Side-chain substitutions in a nanobody designed against Rv2179c

The target was the 3'-5' exoribonuclease Rv2179c from Mycobacterium tuberculosis.

Target sequence: MRYFYDTEFIEDGHTIELISIGVVAEDGREYYAVSTEFDPERAGSWVRTHVLPKLPPPASQLWRSRQQIRLDLEEFLRIDGTDSIELWAWVGAYDHVALCQLWGPMTALPPTVPRFTRELRQLWEDRGCPRMPPRPRDVHDALVDARDQLRRFRLITSTDDAGRGAAR

Starting nanobody, numbered sequentially rather than by an antibody scheme: EVQLVESGGGVVQPGGSLRLSCAASGFTFSKYRMSWVRQAPGKGPEWVSSISKKGSLIMYADSVKGRFTISRDNSKNTLYLQMNSLRPEDTALYYCAKDIRGRKLLQRSSQGTLVTVSS

All structures and binding outcomes here were predicted by computation, and none was measured.

The first design, R103I, was computed to be neutral. The nanobody's Arg103 had rested against the target's Gln61. Isoleucine removed its charge and much of its reach, but could not be placed reliably, and the parent sequence stayed as it was.

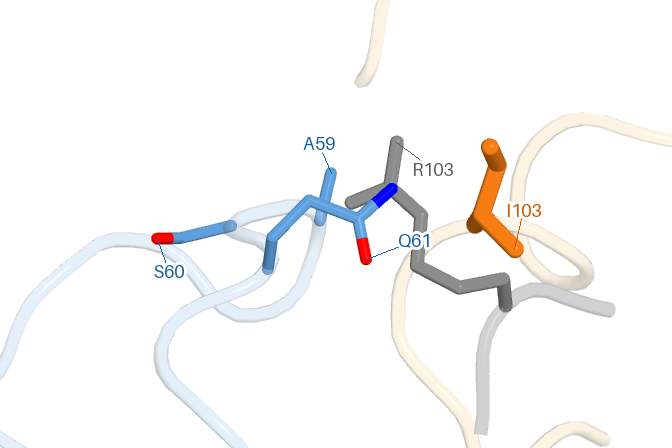
R103I beside target Ala59, Ser60 and Gln61, with the old side chain gray, the new one orange and target residues blue. These views use one predicted model apiece and draw its polar contacts as dashes; only those that persist from model to model count as bonds in the text.

K54G was predicted to destabilize the complex. Lys54 had packed against the target's Glu41 and hydrogen-bonded to it through the backbone. Losing a positive side chain beside that acid may have been costly, though the variant's own contacts were uncertain.

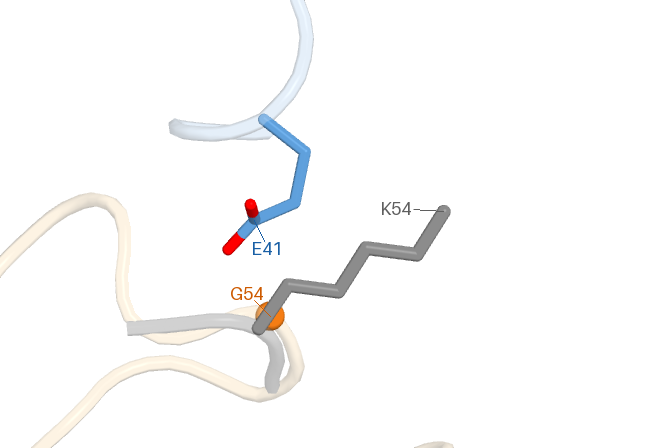
K54G with target Glu41.

For R101P/R103Q, the predicted effect was negative. The two arginines had lain against the target's Thr36 and Gln61, respectively. No dependable arrangement emerged for their replacements, and neither substitution could be blamed individually.

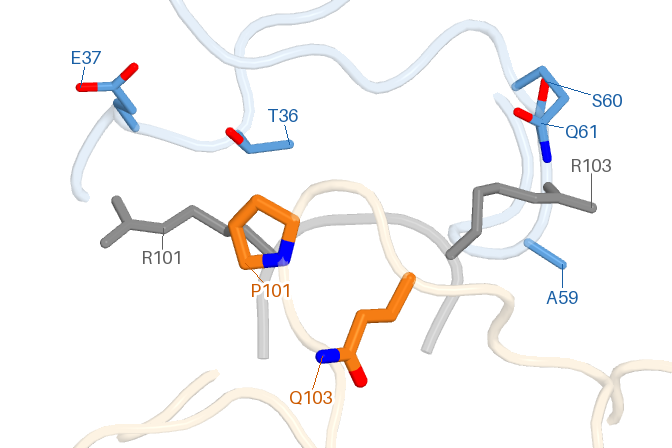
R101P/R103Q with target Thr36, Glu37, Ala59, Ser60 and Gln61.

The design with R103Q alone was expected to be a stronger binder, and it became the parent sequence. Where arginine had packed against the target's Gln61, glutamine only grazed Ala59 and Gln61, while the nanobody's Arg101 gained contact with target Pro58. Perhaps a shorter residue that remained polar, unlike isoleucine, let the loop settle. The comparison also implicated Pro101 in the preceding loss.

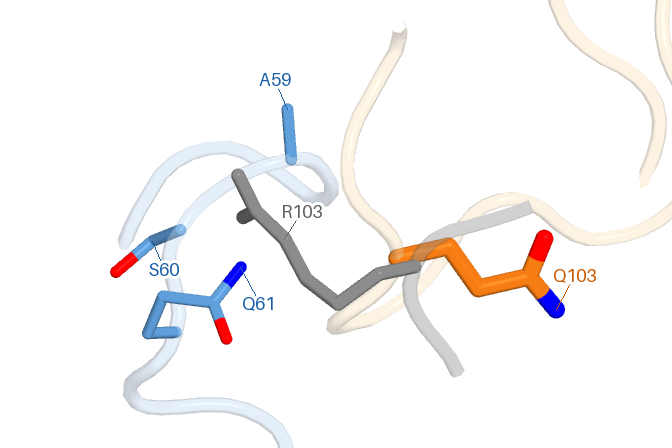
R103Q with target Ala59, Ser60 and Gln61.

R33F/L57W/G102F/Q107D was computed to be unfavorable. Arg33 and Gln107 had made no lasting contact, but Leu57 had sat against the target's Pro40 and Leu52, and Gly102 had shared a backbone hydrogen bond with target Pro58. Aromatic rings might have crowded these latter sites, although without a trustworthy structure the cause stayed open.

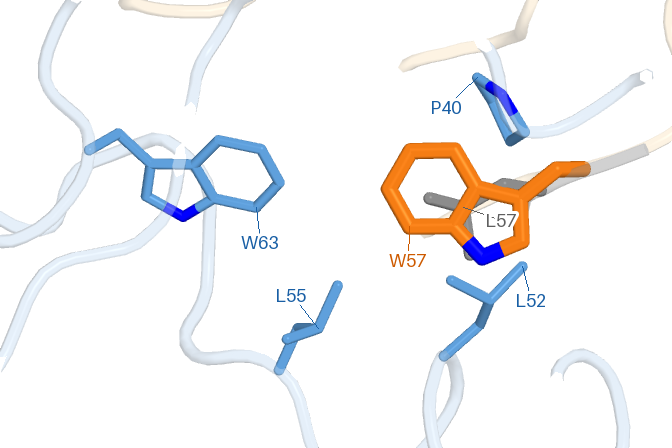
L57W with target Pro40, Leu52, Leu55 and Trp63.

L57M/K104Q was predicted to destabilize the complex greatly. It altered both the leucine against the target's Pro40 and Leu52 and a lysine that merely brushed target Gln61. The new side chains could not be located with confidence, leaving it unclear which mattered.

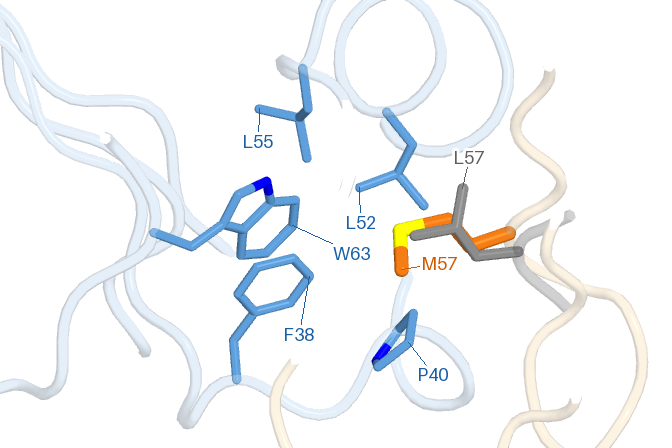
L57M with target Phe38, Pro40, Leu52, Leu55 and Trp63.

With K54G/L57M, the predicted effect was slightly positive, and both substitutions entered the parent sequence. Gly54 gave up lysine's packing but kept the backbone hydrogen bond to the target's Glu41. Met57 retained leucine's contacts with target Pro40 and Leu52 and also reached Leu55 and Trp63, while the nanobody's Ser52 came against Pro40. Flexible, nonpolar methionine plausibly fitted this hydrophobic patch more fully. The earlier loss with K54G supported that reading, but L57M was never tested alone.

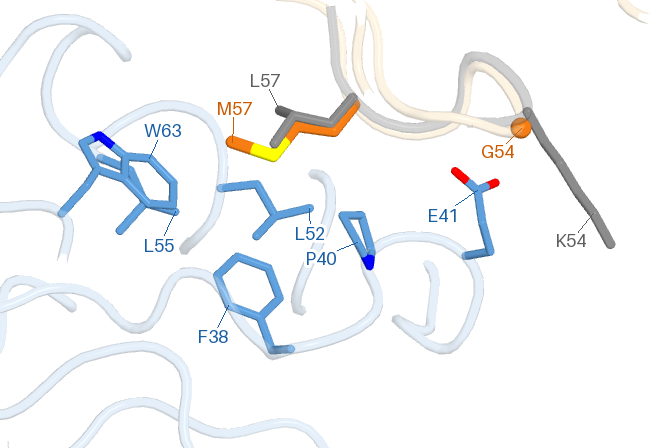
K54G/L57M with target Phe38, Pro40, Glu41, Leu52, Leu55 and Trp63.

K104Q by itself was expected to give a far weaker binder. Lys104 had only skimmed the target's Gln61, and the variant had no reliable placement, so the contacts did not explain a loss this large. The result did suggest that K104Q had driven the loss when paired with L57M.

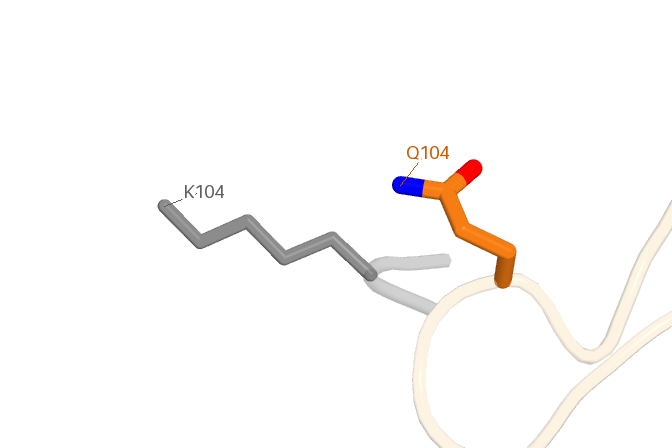
K104Q, with the old binder laid onto the new pose and no target residue close enough to draw.

Q103H was computed to be unfavorable. Gln103 had lightly touched the target's Ala59 and Gln61, and histidine's position was unresolved. A rigid ring may have suited this edge of the interface less well than a flexible amide.

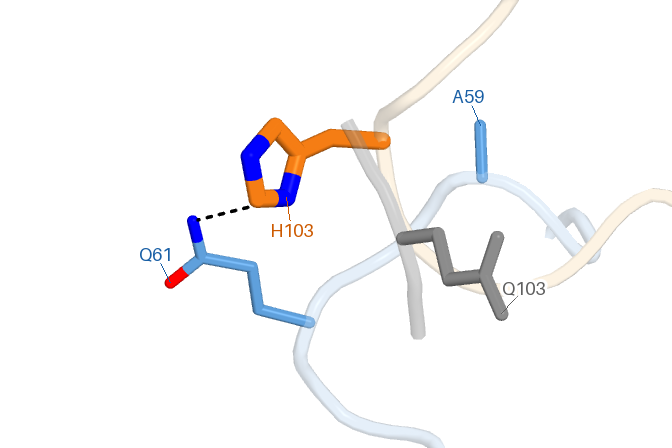
Q103H with target Ala59 and Gln61.

R101P/L105P had a strongly negative predicted effect. Arg101 had hydrogen-bonded to the backbone of the target's Thr36 and packed against Thr36, Pro58 and Trp63, while Leu105 had met target Ala59. Proline cannot donate a hydrogen bond and restricts the backbone, so the pair may have distorted the loop, but no credible structure was available to show it.

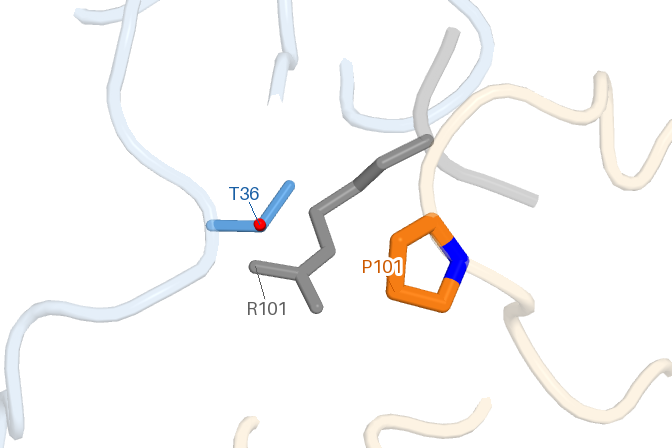
R101P with target Thr36, the old binder laid onto the new pose.

The S52R/S56E/G102I/K104H design was expected to be a much weaker binder. Both serines had hydrogen-bonded to the target's Glu41, the Gly102 backbone had bonded to target Pro58 and Gln61, and Lys104 had grazed Gln61. Larger residues could have disrupted these close polar contacts, although the new geometry and each substitution's share were unknown.

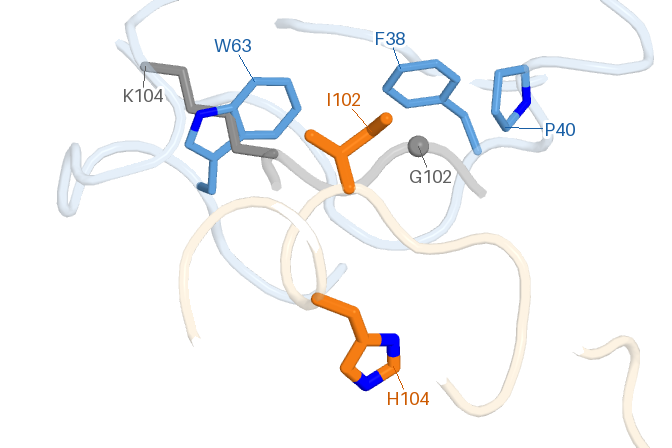
G102I/K104H with target Phe38, Pro40 and Trp63, the old binder laid onto the new pose.

Y32H/R101P was predicted to destabilize the complex. Neither tyrosine nor histidine at position 32 engaged the target steadily. Pro101 still lay against target Thr36 and Trp63, but lacked arginine's hydrogen bond and its contact with Pro58. Elsewhere, the nanobody's Met59, Leu105 and Leu106 gained packing against target Leu55, Pro58 and Ala59, respectively, while its Ser52, Ser56 and Met57 lost packing against Pro40, Glu41 and Leu55. The gains apparently did not cover the losses.

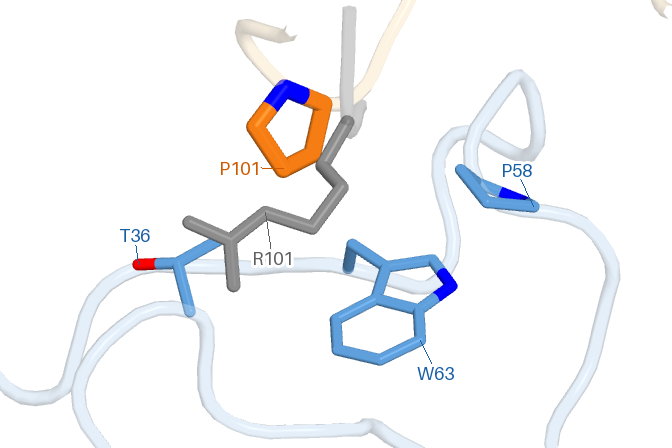
R101P with target Thr36, Pro58 and Trp63.

On its own, S56E was computed to be highly unfavorable. Ser56 had nestled against the target's Glu41, hydrogen-bonding through both backbone and hydroxyl. Glutamate's placement was uncertain, but it probably set a longer, negative side chain against another acid where a hydrogen-bond donor had been.

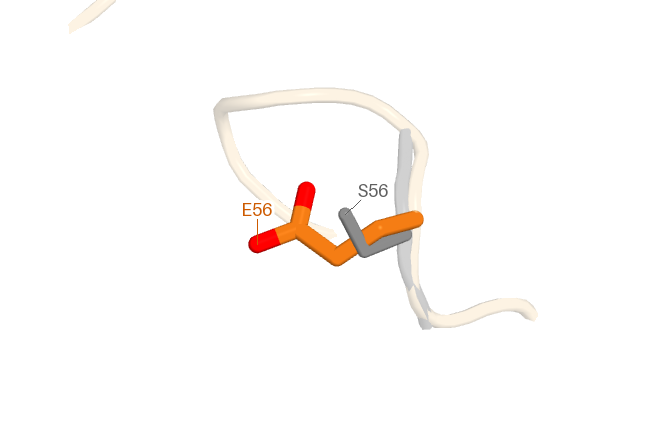
S56E, with the old binder laid onto the new pose and no target residue near enough to draw.

The predicted effect of I100P/G102L was negative. Ile100 had leaned on the target's Pro58, near the backbone bonds from Gly102 to target Pro58 and Gln61. The new contacts could not be established. Every design replacing Gly102 had fared worse, hinting that the loop needed glycine's small size or flexibility, though other substitutions were always present.

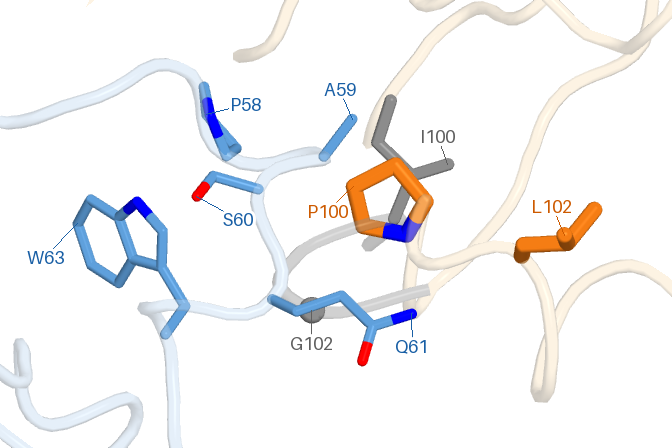
I100P/G102L with target Pro58, Ala59, Ser60, Gln61 and Trp63.

R33F/R101P/K104Q/L106S was predicted to stabilize the complex, and all four substitutions were kept. Arg33 had scarcely reached the target's Pro40, whereas Phe33 packed against both Pro40 and Pro58. Pro101 lost arginine's hold on target Thr36 but stayed against Pro58 and Trp63. Gln104, like the lysine before it, made only glancing contact, and position 106 made no steady contact before or after. The nanobody's Ser50, Ser56 and Met59 gained packing against target Pro58, Arg48 and Leu55, respectively. Its Trp47 left Pro58, and its Lys53 lost both a salt bridge to target Asp39 and contact with Glu41.

Aromatic faces pair well with proline rings, which made Phe33 an attractive explanation, but no variant isolated it. R33F, R101P and K104Q had each appeared in losing designs, so their effects probably depended on the surrounding sequence.

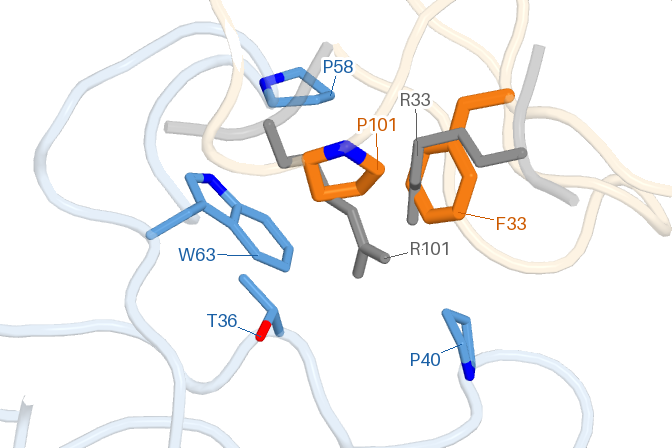
R33F/R101P with target Thr36, Pro40, Pro58 and Trp63.

That design, carrying R33F/K54G/L57M/R101P/R103Q/K104Q/L106S, was the best overall. It was expected to be a far stronger binder than the starting nanobody, and its interface was modelled with moderate confidence.

Final sequence: EVQLVESGGGVVQPGGSLRLSCAASGFTFSKYFMSWVRQAPGKGPEWVSSISKGGSMIMYADSVKGRFTISRDNSKNTLYLQMNSLRPEDTALYYCAKDIPGQQLSQRSSQGTLVTVSS

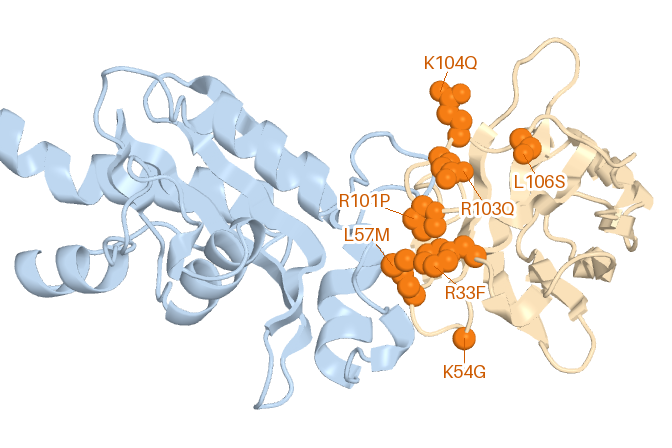
The whole final complex, with the target pale blue, the binder pale orange and side chains that differ from the start as orange spheres.

Taken together, the predictions favored nonpolar packing over the target's proline-rich surface. That meant an aromatic ring at binder position 33 against Pro40 and Pro58, flexible Met57 against Pro40, Leu52 and Trp63, and Met59 along Pro53, Leu55, Pro57 and Pro58. The binder's Trp47 covered Pro57, while its Ser50, Asp99 and Pro101 gathered around Pro58, with Pro101 also meeting Trp63.

For hydrogen bonding, the predictions favored small binder residues: Ser52, Gly54 and Ser56 around the target's Glu41, and Gly102 against the backbone of target Pro58. Glutamine did best of the residues tried at binder position 103. The predictions argued against an acid at 56 and, less certainly, against bulk at 52 or 102 and tryptophan at 57. They supported Gly54 only alongside Met57, and Pro101 and Gln104 only together with Phe33 and Ser106.